# An antibody Fv against FlgN: reading the interface through substitutions

The starting design was an antibody Fv set against a helical surface of the FlgN protein from Stakelama. Residues are numbered sequentially along each chain rather than by an antibody scheme. All structures and binding effects here are model predictions, not experimental findings.

Target sequence: MAAELLDLMQAMARITEQETELLYEHAPRAEIEEVVRDKIRLAAALDAQLARMERENPKWRAEIDPELRVELAEAAERMANSAKANGIALERKIAFAEDLILAIEQDTRRRRGSTSASYGAGGMMQRADLPSPIAINTQL

Starting design: VH: QVQLQESGPGLVEPSGTLSLTCAVSGGSITSVYWWTWVRQTPGTGLEWIGEINSSGNTNYNPSLKSRVTISVDKSKNQFSLKLSSVIAADTAAYYCARVRDPSRSGLYWGQGTLVTVSS VL: DIQMTQSPSSLSASVGDRVSITCRASQNISLYLNWYQQKPGKAPKLLINAFNLQPSGVPSRVSGSGSGTDFTLTISSLQSEDFATYYCQQAYNSPLTFGQGTKVEIK

This is the structural model for those sequences.
């Protein structure tokens, strides 16, 4: 029971580490999705194992062999560290996407402004710079 | 889509060296996977030969370790197998595969190539 | 090395039958077992990842179960494309090792 929990925790940490490496490599979306799909299923298996252990022996934490307790603590730390590193990698991906959206919006404004200025009689400022979030459909 | 393709001589003389190459397309040999060789005979079934990762770390089947070298050519996006001092029992279909942690399973395999050890 | 023993070595079945193939490890491998299907002249095809995870594109009629030393691949309603040889492979320790195979034939 606790040995299976340890294996699941270690597998969860390892798959999270691999996702992070693939993100930094800019791996194809399909490859990252394969890893994420397995990660979600492993997380569900881990939760199910914990629930089973609580049902079968609510005092299981107090009864763990001391050597296994050390291994479980190390696995929990590895899971936490891998989750933190993964979050940093995802934040970089999100920030890149936000910068790209902003650059598209700025280019859209310049094209509308330039078109209006070149159209609107020798550099007169356009009457309105329209907000472009609707023109850039961010809800795709 | 990642694709793997084995190539190399189909006939090797006894005591010679079996040399195969696996070409990787639709992906990079430097990706964080285990690039793996497996062989198969009707008599022995599937046998894992060994693997190499992007850092150049190798793991070999102890039964073959003294005769096996797996290497990567990054410029050609390929990895290779050399098996020295071959005997008739080394006659097999040879497969390359891309293996991923933590399952250590192969989703992408080459089509396989038959190598015969005969004079 | 971890020895993997499959049973039966072959079986005959009809379309629609429920088929079970077992795999036993010589030591505890936890949940680290993969299942492959192979047809003549083709590379093995992954059916079940470690932790009994089913890859994308594998029919729901194919499932894996078990842990520790005893594992089962089940095909709940055999189809014509399921006539093949099936292999288990442990992923717990190097060297990675395979079962001897189970050939599923048309009755």
């Amino acid at each position: 029971m606790a040995a299976e929990l340890l294996d699941l925790m270690q597998a969860m940490a390892r798959i999270t580490e691999q996702e992070t490496e693939l993100l930094y490599e800019h791996a194809p979306r399909a490859e990252i999705e394969e890893v994420v799909r397995d990660k979600i299923r492993l997380a569900a298996a881990l939760d199910a194992q914990l629930a089973r252990m609580e049902r079968e022996n609510p005092k299981w934490r107090a009864e763990i062999d001391p050597e296994l307790r050390v291994e479980l603590a190390e696995a929990a730390e590895r899971m936490a560290n891998s989750a933190k590193a993964n979050g940093i990698a995802l934040e970089r991906k999100i920030a890149f996407a936000e910068d790209l959206i902003l650059a598209i919006e700025q280019d859209t404004r310049r094209r509308r402004g330039s078109t209006s200025a070149s159209y609107g009689a020798g550099g007169m400022m356009q009457r309105a710079d329209l907000p472009s979030p609707i023109a850039i459909n961010t809800q795709l | 889509q990642v694709q793997l393709q084995e190539s190399g001589p189909g006939l090797v003389e006894p005591s010679g060296t079996l040399s195969l190459t696996c070409a990787v397309s639709g992906g990079s040999i430097t990706s964080v996977y285990w690039w793996t060789w497996v062989r198969q005979t009707p008599g022995t079934g599937l046998e894992w030969i060994g693997e190499i990762n992007s850092s150049g770390n190798t793991n070999y089947n102890p039964s073959l370790k003294s005769r096996v070298t797996i290497s990567v050519d990054k410029s050609k996006n390929q990895f290779s197998l050399k098996l020295s001092s071959v005997i008739a029992a080394d006659t097999a279909a040879y497969y390359c595969a891309r293996v991923r942690d933590p399952s250590r399973s192969g989703l992408y395999w080459g089509q396989g190539t038959l190598v015969t050890v005969s004079s | 090395d971890i020895q993997m023993t499959q049973s039966p070595s072959s079986l005959s079945a009809s379309v629609g039958d429920r088929v079970s193939i077992t795999c036993r490890a010589s030591q505890n491998i936890s949940l680290y077992l993969n299942w492959y299907q192979q047809k003549p002249g083709k590379a093995p095809k992954l059916l079940i990842n470690a932790f009994n995870l089913q890859p994308s594109g594998v029919p729901s009629r194919v499932s894996g179960s078990g842990s520790g030393t005893d594992f089962t691949l089940t095909i709940s309603s055999l189809q014509s494309e399921d006539f093949a040889t099936y292999y288990c492979q442990q992923a717990y320790n190097s060297p990675l090792t395979f079962g001897q195979g189970t050939k599923v034939e048309i009755k």

The heavy chain covered a largely acidic stretch. In CDR-H1, heavy V32 and Y33 lay against target L22 and hydrogen bonded to nearby polar residues. In CDR-H3, heavy R98 and R100 formed salt bridges with target E31 and D38, respectively, while heavy P102 rested on target A11, R14 and I15.

The light chain sat alongside, with CDR-L1 at target D7 and L8, and CDR-L2 reaching from target L8 to R41 and L42. Each variant was made from the template, meaning the best design up to that point, and compared with it.

## Where CDR-H3 and CDR-L2 met the helices

With heavy R100S and light L53K together, predicted binding weakened sharply. Heavy R100 had lain along target Q18 and V35 and paired its charge with D38, while light L53 had rested against target D38 and R41. Serine is too short and lacks the charge to do the arginine's job, and lysine would bring a positive charge near target R41. The variant could not be placed reliably on the target, and neither substitution could be blamed alone.

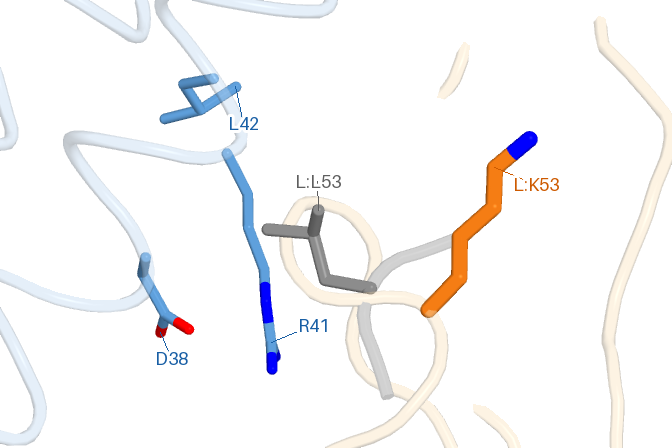
Light L53K near target D38, R41 and L42, with the variant laid onto the earlier design's pose, the old side chain gray, the new one orange and target residues blue. Only one of the repeated predictions is pictured each time, with dashes for its possible hydrogen bonds; a bond that most other predictions lack is treated as absent in the text.

Within the binder, the heavy R98W change decreased its predicted affinity for the target. The arginine's salt bridge to target E31 disappeared, and tryptophan found no lasting contact. Heavy R100 also lost its hold on target Q18 and D38, although light S56 gained a hydrogen bond to target R37. A bulky, neutral ring probably suited this acidic spot poorly and unsettled the rest of the loop.

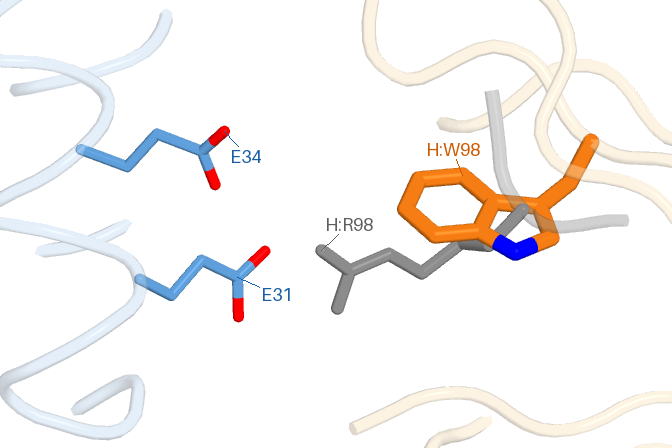
Heavy R98W beside target E31 and E34.

Introducing light F51I greatly decreased the modelled affinity. The phenylalanine had covered target L8, A11 and L42, a nonpolar patch, and with isoleucine no dependable binding arrangement emerged. Both side chains are hydrophobic, so the likely difference was shape: a shorter, branched side chain cannot span the surface that a flat ring can.

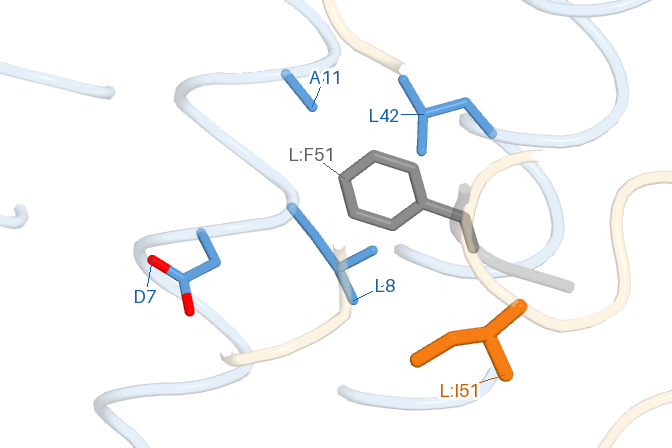
Light F51I with target D7, L8, A11 and L42.

Against the target, heavy R100K made for a worse predicted binder. Lysine kept the positive charge, yet the placement of the Fv became uncertain. Arginine ends in a broad, flat guanidinium group that can donate hydrogen bonds in several directions. That reach and shape may have been needed to lie along target Q18 and V35 while also engaging D38.

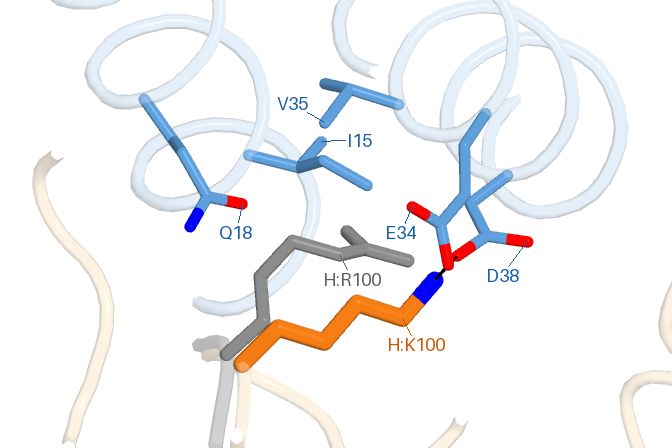
Heavy R100K among target I15, Q18, E34, V35 and D38.

After heavy R98K, the computed interaction was essentially undisturbed. Lysine formed a salt bridge with target E34 in place of the arginine's bridge to E31, so the neighbouring glutamate apparently offered an alternative partner. Heavy V32 let go of target E25, while light L31 and F51 picked up contacts with target E4 and D7, respectively. With no clear gain, the starting design remained the template.

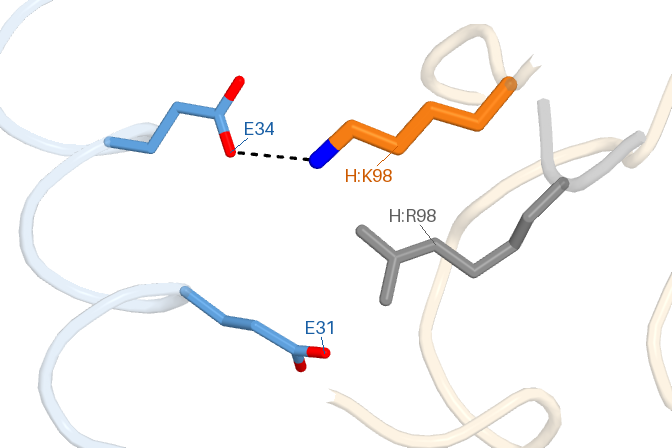
Heavy R98K between target E31 and E34.

With light P55A, predicted binding improved, and this variant became the template. The CDR-L2 proline had made no persistent contact, and alanine only grazed target R37. Elsewhere, light F51 gained contact with target D7 and light L31 lost contact with target L8. These small shifts did not explain the gain. Removing the proline's constraint on the backbone may have let the loop settle more comfortably.

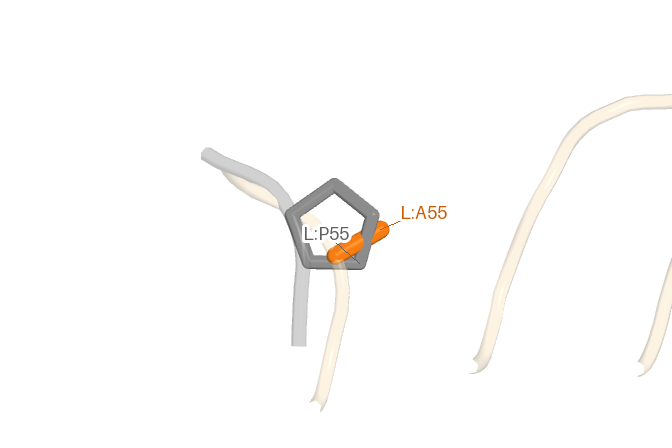
Light P55A, with no target residue close enough to be drawn.

Within the binder, the paired changes heavy R100H and light Q54W greatly decreased its expected affinity, and no convincing complex was obtained. Histidine is shorter than arginine and mostly neutral, making it an unlikely partner for target D38. Light Q54 had made backbone hydrogen bonds with target R37 and R41, which tryptophan could in principle retain, though its bulk might distort the loop. The two effects could not be separated.

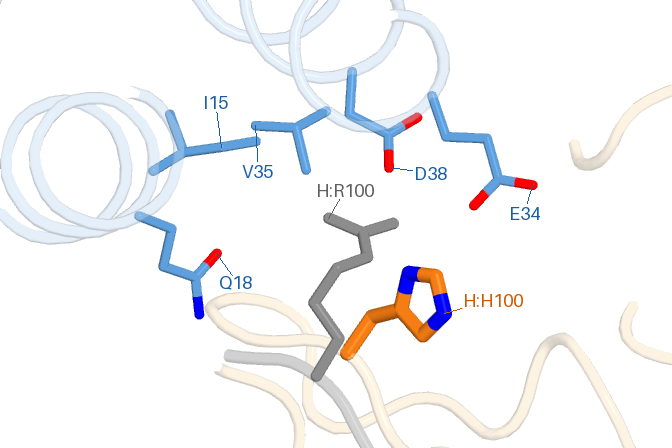
Heavy R100H among target I15, Q18, E34, V35 and D38.

Introducing heavy R98I also greatly decreased the predicted affinity. In this template the arginine bridged both target E31 and E34. Isoleucine could pair with neither, and the Fv had no well-defined position on the target. Taken with the tryptophan and lysine variants, this suggested that the site needed a positive charge.

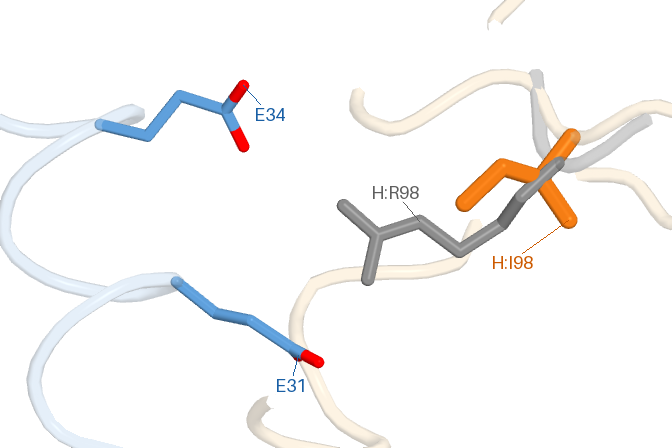
Heavy R98I near target E31 and E34, with the variant laid onto the earlier design's pose.

## CDR-L1 and the acidic flanks

Against the target, light Y32R made for a better predicted binder. Tyrosine had simply leaned on target D7. Arginine kept that contact and added a salt bridge to the same aspartate. The gain plausibly came from giving an acidic residue a complementary charge without sacrificing packing. The new template carried both light P55A and light Y32R.

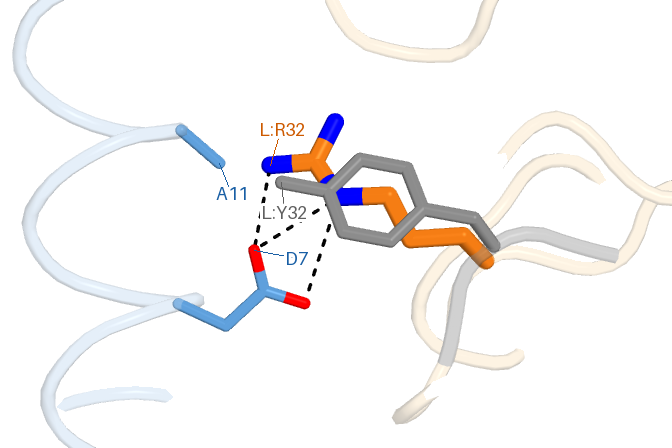
Light Y32R beside target D7 and A11.

Due to light S30D, the modelled interaction was severely undermined. Serine had hydrogen bonded to target D7, whereas aspartate placed a negative charge close to it, making repulsion a likely contributor. The disturbance extended across the interface, where heavy V32 lost its backbone hydrogen bonds to target Q18 and E25.

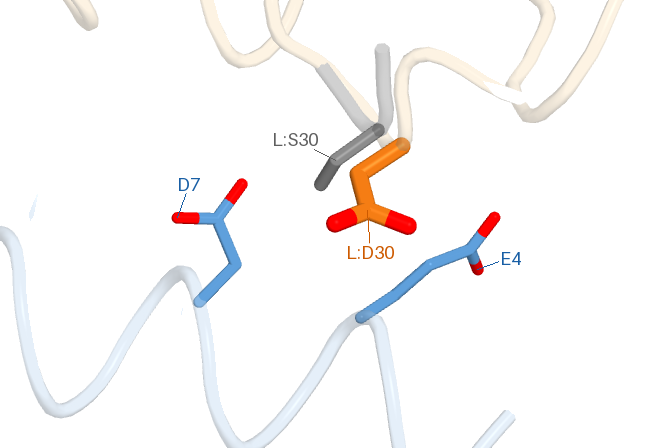
Light S30D near target E4 and D7.

With heavy R98K, now made in the updated template, predicted binding weakened. Arginine had engaged both target E31 and E34, but lysine reached only E31. Heavy D101 also drew away from target R14, and heavy V32 lost its backbone hydrogen bond to target Q18. The same substitution had been neutral in the starting design, where arginine bridged only E31. Lysine could apparently stand in for a single pairing but not for an arginine shared between the glutamates.

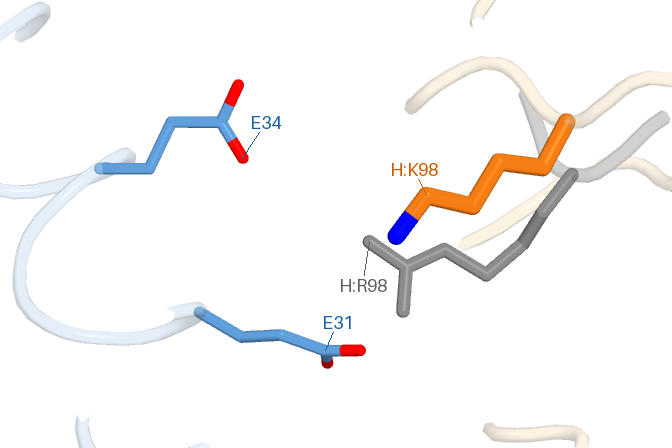
Heavy R98K with target E31 and E34.

Within the binder, the light S30A change strongly decreased its computed affinity. Without the hydroxyl, the hydrogen bond to target D7 was gone, and alanine made only glancing contact. Because alanine introduces no charge, this result suggested that repulsion was not the whole story for light S30D. Both substitutions removed a small hydrogen bond donor that appeared to matter in its own right.

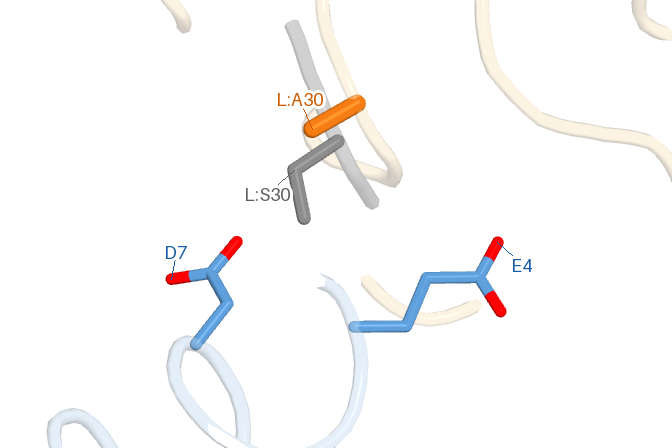
Light S30A near target E4 and D7.

## The central face and its rim

Introducing heavy Y108H markedly decreased the predicted affinity. The tyrosine, at the base of CDR-H3, had hydrogen bonded to target E34 in the starting design, while histidine kept no regular contact with the target. Histidine can form hydrogen bonds too, but it was probably too short here. Heavy V32 again lost its backbone bonds to target Q18 and E25, and a new bond from heavy R100 to target Q18 evidently did not compensate.

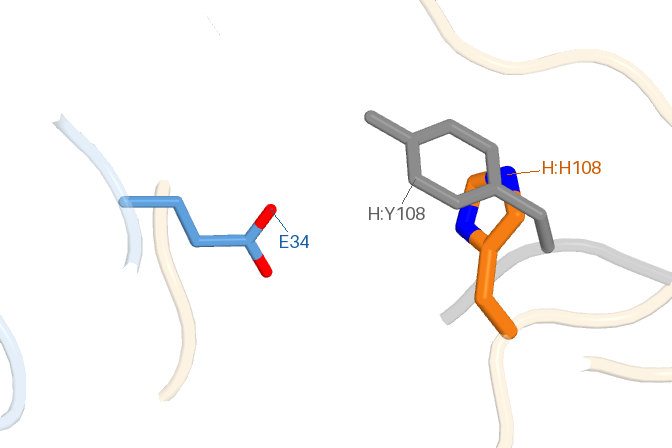
Heavy Y108H beside target E34.

Against the target, light L53E made for a much worse predicted binder. Leucine had nestled against target R41 and L42, and the glutamate variant yielded no trustworthy placement. A nearby arginine might seem to invite an acid, but its long hydrocarbon stem also provides a packing surface. Glutamate probably spoiled that nonpolar fit and brought a like charge toward target D38.

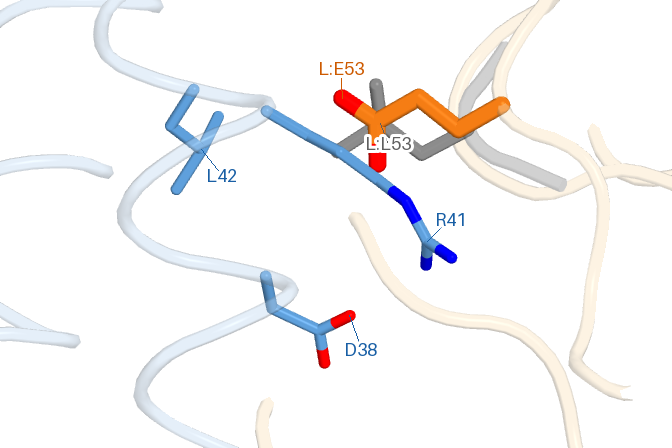
Light L53E near target D38, R41 and L42.

Due to heavy D101F, the expected interaction was badly undermined. Aspartate had both touched target R14 and formed a salt bridge with it, whereas phenylalanine kept only the packing. CDR-H1 loosened as well, with heavy S31 losing its hydrogen bond to target E25. Although much of this face was acidic, target R14 appeared to call for a negative partner, and a larger contact surface was no substitute.

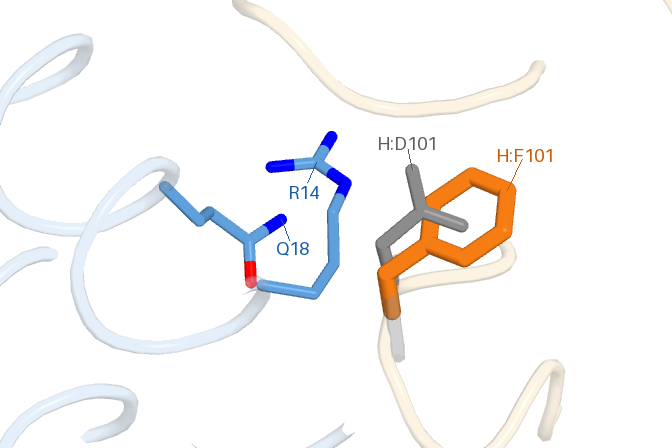
Heavy D101F with target R14 and Q18.

With heavy T30S and heavy S103F together, predicted binding improved, and both were kept. Heavy position 30 only brushed target E25, whether as threonine or serine. At heavy position 103, serine had made no sustained contact, while phenylalanine lay against target D38 and L42. Heavy Y33 lost contact with target L22, and heavy R98 gave up its bridge to target E31 but retained E34. The new aromatic packing was the more plausible source of the gain, though neither substitution was tested alone.

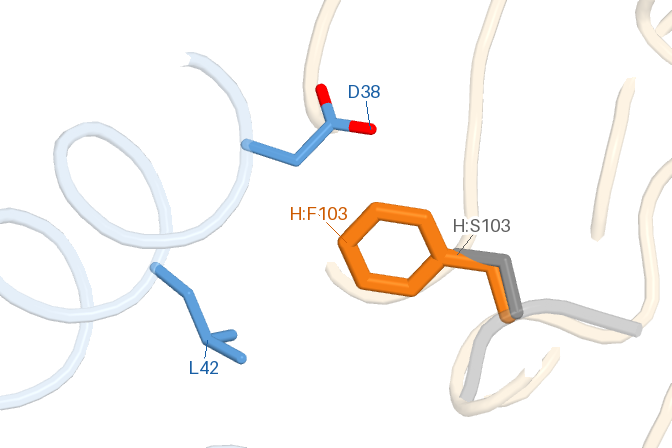
Heavy S103F against target D38 and L42.

## What the predictions favored on this surface

The best design overall carried heavy T30S and S103F with light Y32R and P55A. It was predicted to bind far better than the starting design, and its interface was modelled with confidence.

Final design: VH: QVQLQESGPGLVEPSGTLSLTCAVSGGSISSVYWWTWVRQTPGTGLEWIGEINSSGNTNYNPSLKSRVTISVDKSKNQFSLKLSSVIAADTAAYYCARVRDPFRSGLYWGQGTLVTVSS VL: DIQMTQSPSSLSASVGDRVSITCRASQNISLRLNWYQQKPGKAPKLLINAFNLQASGVPSRVSGSGSGTDFTLTISSLQSEDFATYYCQQAYNSPLTFGQGTKVEIK

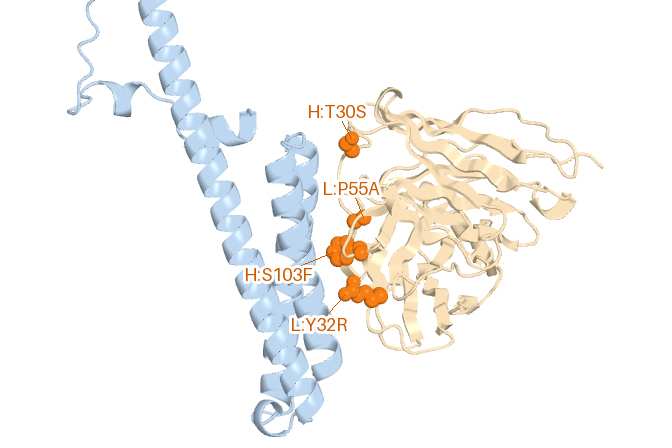
The whole final complex, with the target pale blue, the binder pale orange and the side chains that differ from the start as orange spheres.

The predictions favored charges matched residue by residue: arginine at heavy 98 for target E31 and E34, arginine at heavy 100 for target D38, and aspartate at heavy 101 for target R14. Target D7 was best served by arginine at light 32 together with a serine hydroxyl at light 30. Tyrosine was preferred to histidine at heavy 108, although its bond to target E34 was not evident in the final complex.

Between these polar contacts, the nonpolar surface around target L8, A11 and L42 favored an aromatic ring at light 51 and leucine at light 53. Phenylalanine at heavy 103 probably added to that cover, and alanine was preferred to proline at light 55. The changes to avoid, by the same predictions, were acids at light 30 or 53, neutral replacements for the salt-bridging residues, and seemingly conservative swaps that sacrificed reach, shape or a hydrogen bond donor.